The target is phosphonoacetate hydrolase from Bacteria, and the binder is a nanobody; residues are numbered sequentially along each chain as shown.

Target sequence: MNAAPACPQCSMENTYPDGALYVCADCGHEWSKAVGIDTASDPESSVVRDANGNVLSDGDSVVLAKDLRVKGSSITLKMGTRVKNIRIVGGDHEIDCKTDAGSFMLKACFLKKA
Starting binder sequence: QVQLVESGGGLVQAGDSLTLSCAASGRISSNYNVGWFRQHPGKEREFVASINWRYGTTYYADSVKGRFTISRDDVKNMVYLQMNSLKPEDTAVYYCAAVENRYVDDDPDDDYYWGQGTQVTVSS

Everything said here about structure or binding is computed by a model; none of it has been measured.

### Variant 1: S to E at position 50, D to I at position 105

This variant puts a larger, acidic side chain in CDR2 and swaps an acid for a greasy residue in CDR3. The pair is predicted to be deleterious, so the starting design stays as the template. The model can't place either the template or the variant on the target with any confidence, so there are no reliable contacts to explain the drop. Nor can the two substitutions be separated.

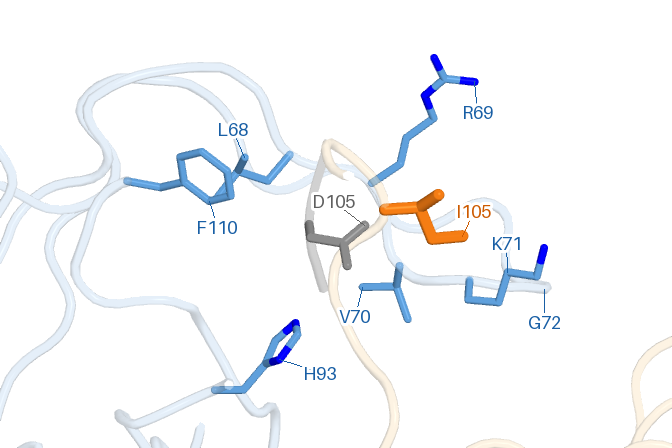
Close-up of D to I at position 105, with the old side chain in gray, the new one in orange and target residues L68, R69, V70, K71, G72, H93 and F110 in blue. Dashes in these pictures mark polar contacts in a single prediction; the text goes by what most predictions agree on, which may be fewer bonds.

### Variant 2: Y to R at position 59, D to N at position 106

Here a CDR2 aromatic becomes a positive charge, and a CDR3 acid becomes its neutral counterpart. Computed binding goes down, and the template is unchanged. Again neither version has a trustworthy placement, so the contacts can't say why, or which substitution matters more. Losing the negative charge at position 106 could cost something on a target surface with several lysines, but that is only an inference.

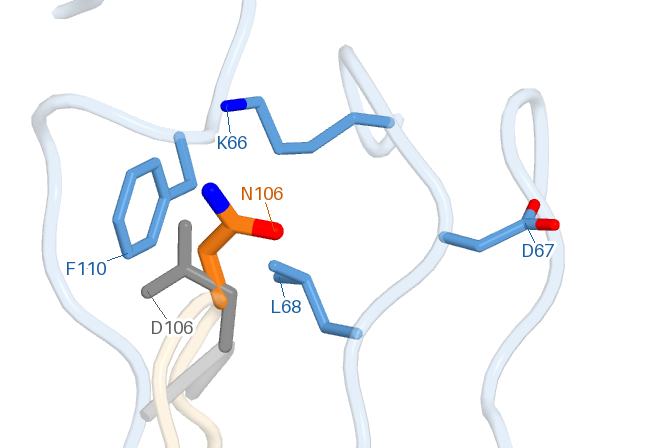
Close-up of D to N at position 106, with target residues K66, D67, L68 and F110 drawn.

### Variant 3: D to T at position 110

This is a single substitution near the end of CDR3, acid to small polar residue. The modelled interface improves by a large margin, and T110 joins the template. The binder now has a confident placement, in which T110 makes two hydrogen bonds to the target's K71, one from its backbone and one from its side chain. The old D110 has no reliable contacts to compare, but a small, uncharged polar side chain seems to suit this spot beside K71.

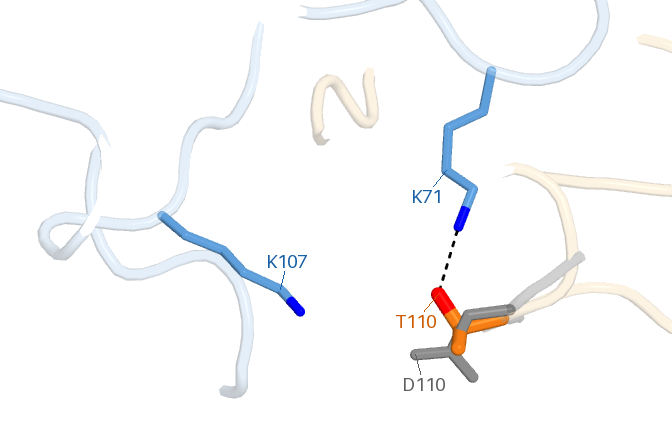
Close-up of D to T at position 110, with target residues K71 and K107 drawn.

### Variant 4: Y to H at position 59

Position 59 sits in CDR2, and this substitution trades one aromatic ring for a smaller, more polar one. It is expected to hurt badly, so Y59 stays. In the template, Y59 lies against the target's S73 and I75. With H59 the model loses its confident placement altogether. The smaller ring probably offers less surface to pack, though that alone may not account for so large a fall.

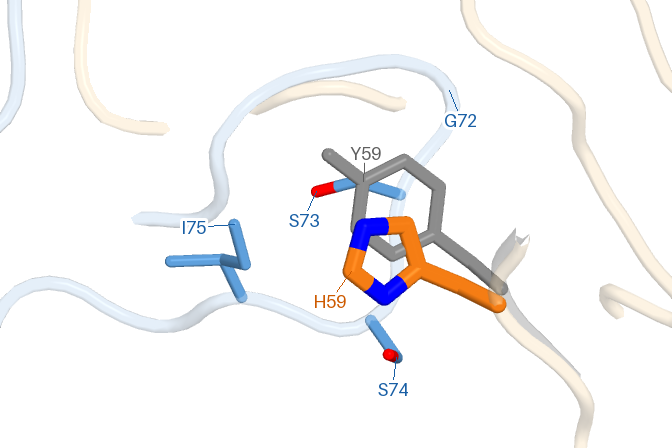
Close-up of Y to H at position 59, with the variant laid onto the earlier design's pose and target residues G72, S73, S74 and I75 drawn.

### Variant 5: T to Y at position 110

The CDR3 threonine next to K71 becomes a large aromatic. This variant is less likely to bind, by the model, and T110 is kept. Y110 still reaches K71 through its backbone, but its side chain turns to the target's D92, with a hydrogen bond and some packing. Meanwhile the binder's D105 and D111 both lose their salt bridges with K71, although D105 picks up one with the target's K107. The likely problem is bulk: the bigger side chain disturbs the charge pairing around K71.

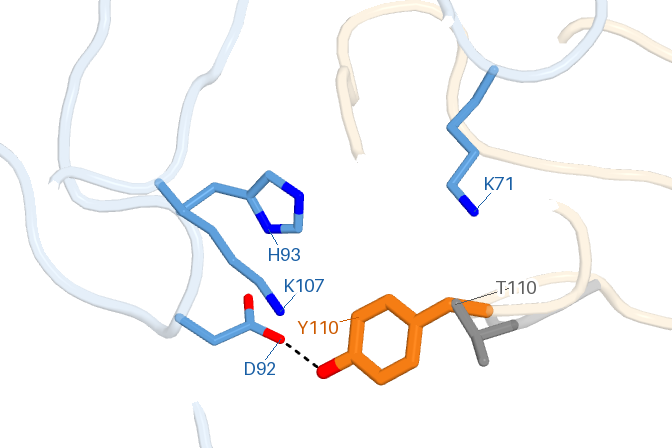
Close-up of T to Y at position 110, with the old binder laid onto the new pose and target residues K71, D92, H93 and K107 drawn.

### Variant 6: Y to D at position 59, E to N at position 100

One substitution is in CDR2, the other in CDR3. Together they are predicted to be strongly beneficial, and both enter the template. Y59 had packed against S73 and I75; D59 instead hydrogen-bonds to the target's S74, at both its backbone and its side chain. A short acid plausibly suits this serine-rich stretch. Position 100 has only marginal contact before and after, near K71 at first and then also near the target's G28 and E30. The binding pose shifts too, with F47 now against G72, so the gain can't be assigned to either substitution alone.

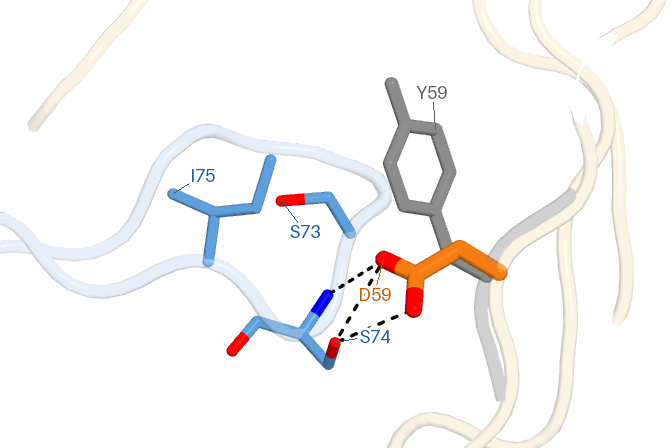
Close-up of Y to D at position 59, with the old binder laid onto the new pose and target residues S73, S74 and I75 drawn.

### Variant 7: Y to H at position 32, R to A at position 102

This pair touches CDR1 and CDR3. The modelled interface deteriorates sharply, and the template keeps Y32 and R102. Y32 loses its hydrogen bond to the target's E30. R102 loses more: a salt bridge with D96, a hydrogen bond to the backbone of S103, and packing on S103 and M105. Only its backbone pairing with M105 survives. Alanine has neither the charge nor the length to replace arginine, which probably matters here, but the two substitutions were not tested apart.

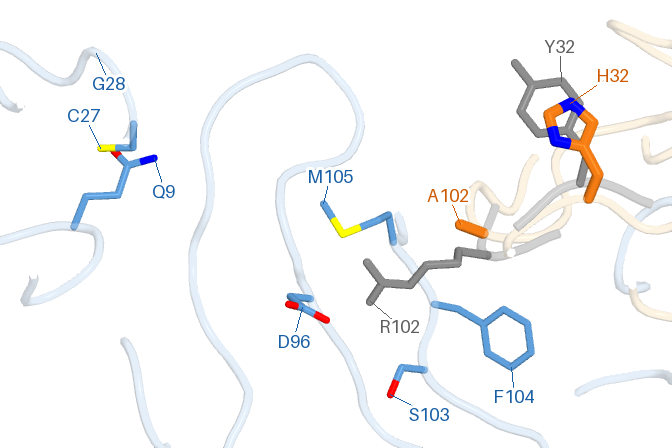
Close-up of R to A at position 102 and Y to H at position 32, with target residues Q9, C27, G28, D96, S103, F104 and M105 drawn.

### Variant 8: D to G at position 111

D111 lies late in CDR3, where it forms a salt bridge with the target's K71 while sitting uncomfortably near the like-charged D92. Replacing it with glycine is predicted to be highly deleterious, so D111 remains. G111 has only marginal contact with K71, and the neighbouring Y103 loses both its backbone pairing with K71 and its packing there. Removing the negative charge likely costs more than is gained by easing the repulsion from D92.

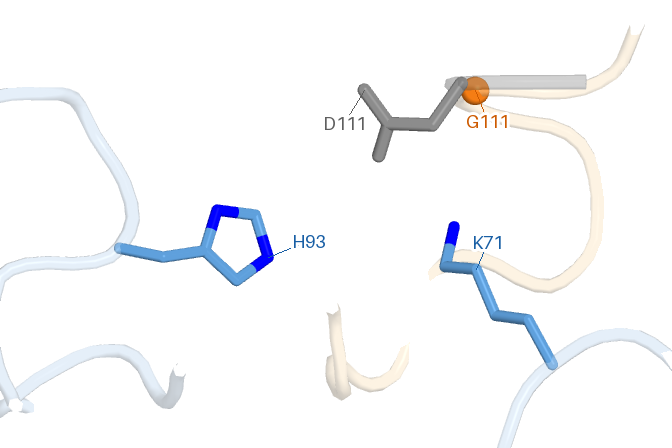
Close-up of D to G at position 111, with target residues K71 and H93 drawn.

### Variant 9: D to S at position 111

The same position now gets a small polar residue. Computed binding goes down, less steeply than with glycine, and the template stands. S111 also fails to replace the salt bridge with K71, the pose shifts, and T110 loses its side-chain hydrogen bond to that lysine. Polarity without charge appears not to be enough beside K71.

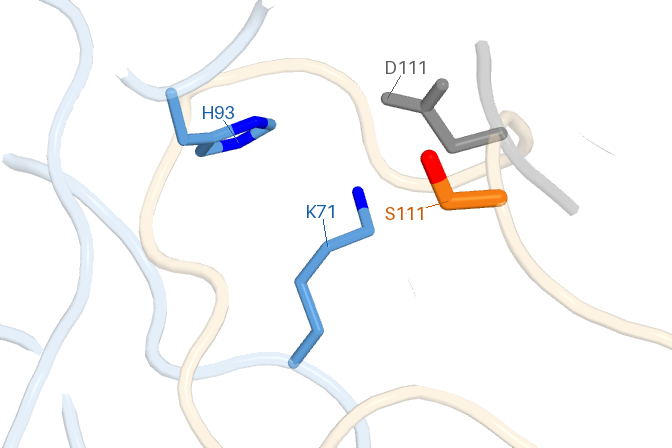
Close-up of D to S at position 111, with target residues K71 and H93 drawn.

### Variant 10: T to V at position 110

Valine is close to threonine in size but has no polar group on its side chain, which makes this a neat test. The substitution is expected to hurt, and T110 is retained. V110 keeps the backbone hydrogen bond to K71 but loses the side-chain one, and Y103 gives up its contacts with K71 as well. The missing polar group is the simplest explanation.

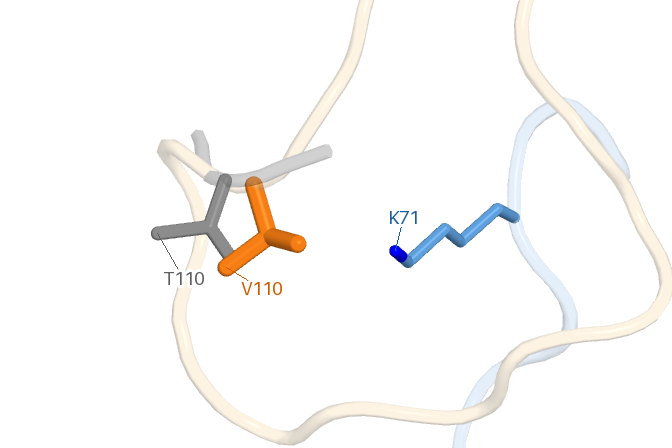
Close-up of T to V at position 110, with target residue K71 drawn.

### Variant 11: S to K at position 50

S50, in CDR2, hydrogen-bonds to the backbone of the target's G72. Lysine here is predicted to be severely deleterious, so the serine stays. K50 actually keeps that hydrogen bond. What disappears is the packing around it: N33 and F47 no longer rest against G72, and F47 also leaves S73. A long side chain probably crowds a spot that fits a small one.

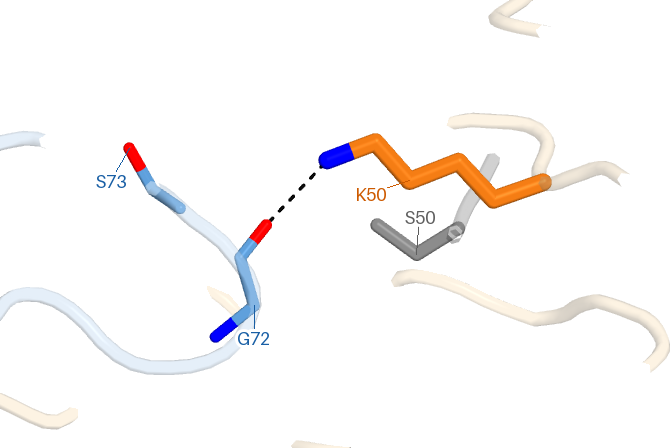
Close-up of S to K at position 50, with target residues G72 and S73 drawn.

### Variant 12: Y to P at position 32, Y to R at position 112

Two tyrosines go at once, one in CDR1 and one at the end of CDR3. By the model, this variant is far less likely to bind, and the template is unchanged. P32 loses the hydrogen bond to E30. Y112 had packed on K71 and G72 and hydrogen-bonded to the backbone of G72; R112 forms a salt bridge with the target's D18 instead. The new charge pair evidently doesn't compensate, perhaps because the aromatic packing is gone, but the pair can't be split.

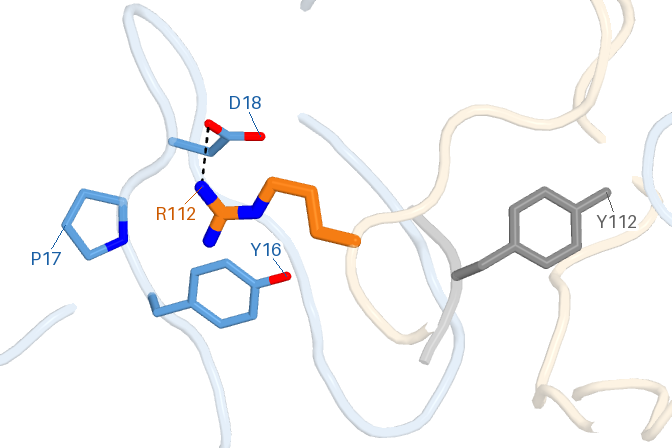
Close-up of Y to R at position 112, with the old binder laid onto the new pose and target residues Y16, P17 and D18 drawn.

### Variant 13: N to W at position 100

N100, in CDR3, sits at the margin of the interface, and this substitution makes it a large aromatic. The modelled interface deteriorates heavily, so N100 stays. W100 gains no real packing, only a marginal brush with K71, while the pose shifts and N31 loses its contact with G28. The contacts explain little of the fall; a bulky greasy side chain with nothing to pack against is a reasonable guess.

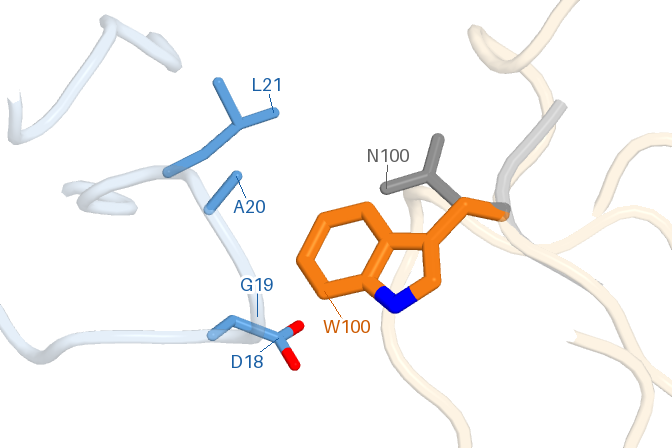
Close-up of N to W at position 100, with the old binder laid onto the new pose and target residues D18, G19, A20 and L21 drawn.

### Variant 14: D to E at position 111

This keeps the negative charge and lengthens the side chain. It is still predicted to be deleterious, and D111 is kept. E111 lies against K71 without forming the salt bridge, and it remains close to the like-charged D92. Side-chain length therefore seems to matter here, as well as charge.

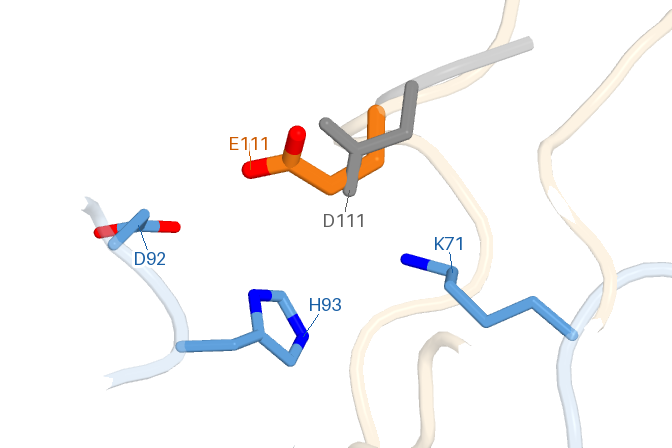
Close-up of D to E at position 111, with target residues K71, D92 and H93 drawn.

### Variant 15: R to Y at position 102, T to D at position 110

Both substitutions are in CDR3. Computed binding goes down by a wide margin, and neither is carried forward. Y102 packs on the target's H29, S103, F104 and M105, but the salt bridge with D96 is gone. D110 keeps only its backbone hydrogen bond to K71, and Y103 loses its contacts with that lysine. Extra aromatic packing probably can't stand in for arginine's charge, though the two effects are mixed.

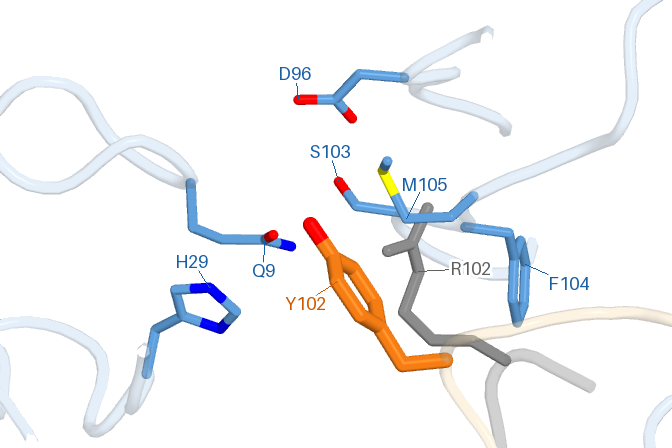
Close-up of R to Y at position 102, with the old binder laid onto the new pose and target residues Q9, H29, D96, S103, F104 and M105 drawn.

### Variant 16: D to Y at position 109

D109 is a CDR3 residue with no steady contact with the target. Changing it to tyrosine is predicted to be beneficial, a plain gain, and Y109 enters the template. Y109 doesn't touch the target steadily either, so the contacts don't explain the result. Removing one negative charge from a very acidic loop may help, but that is a guess.

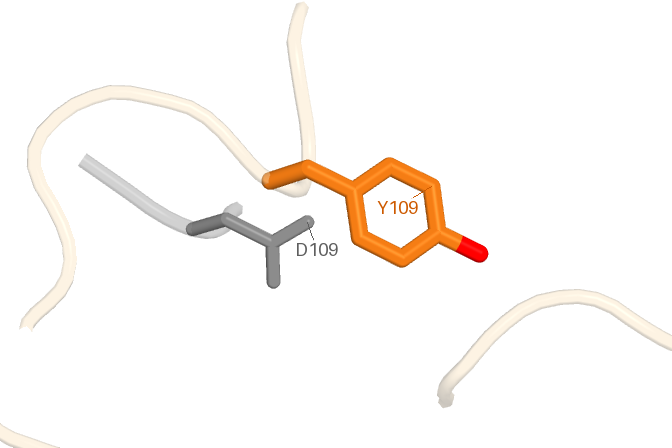
Close-up of D to Y at position 109, where no target residue is close enough to be drawn.

### The final design

The best design overall is the last template, which carries T110, D59, N100 and Y109. It is predicted to be far better than the start, with a confident modelled interface.

Final binder sequence: QVQLVESGGGLVQAGDSLTLSCAASGRISSNYNVGWFRQHPGKEREFVASINWRYGTTDYADSVKGRFTISRDDVKNMVYLQMNSLKPEDTAVYYCAAVNNRYVDDDPYTDYYWGQGTQVTVSS

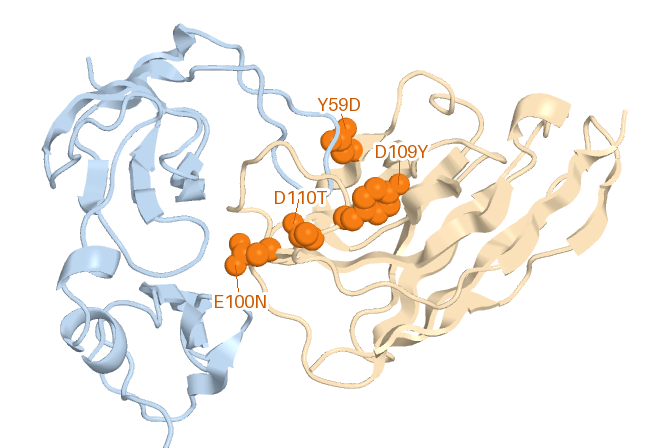
The whole final complex, with the target in pale blue, the binder in pale orange and the side chains that differ from the start as orange spheres.

### What this target wants from a binder

The predictions favor a CDR3 built around the target's K71. Position 111 wants aspartate specifically: glycine, serine and glutamate all lose the salt bridge and all fare worse. Position 110 wants a small side chain that can hydrogen-bond, since valine and tyrosine each do worse alone, and aspartate does worse both at the start and in a later pair.

Position 102 favors a long positive charge to meet D96, and position 112 an aromatic against K71 and G72, though their replacements were only tested in pairs. Y32 carries the same doubt.

In CDR2, position 50 favors a small polar residue beside G72; lysine alone hurts, and glutamate does so in a pair. At position 59 a short acid reaching S74 looks best, but its gain came together with N100.

Other contacts in the final model are informative but less tested. V104 fills a greasy patch formed by L68, V70, L77, F104 and L106, while D105 and D106 pair with K71 and K66. Things to avoid are bulk at positions 50, 100 and 110, and loss of the charges at 102 and 111. The benefit of Y109 remains unexplained, so it is best not treated as a contact rule.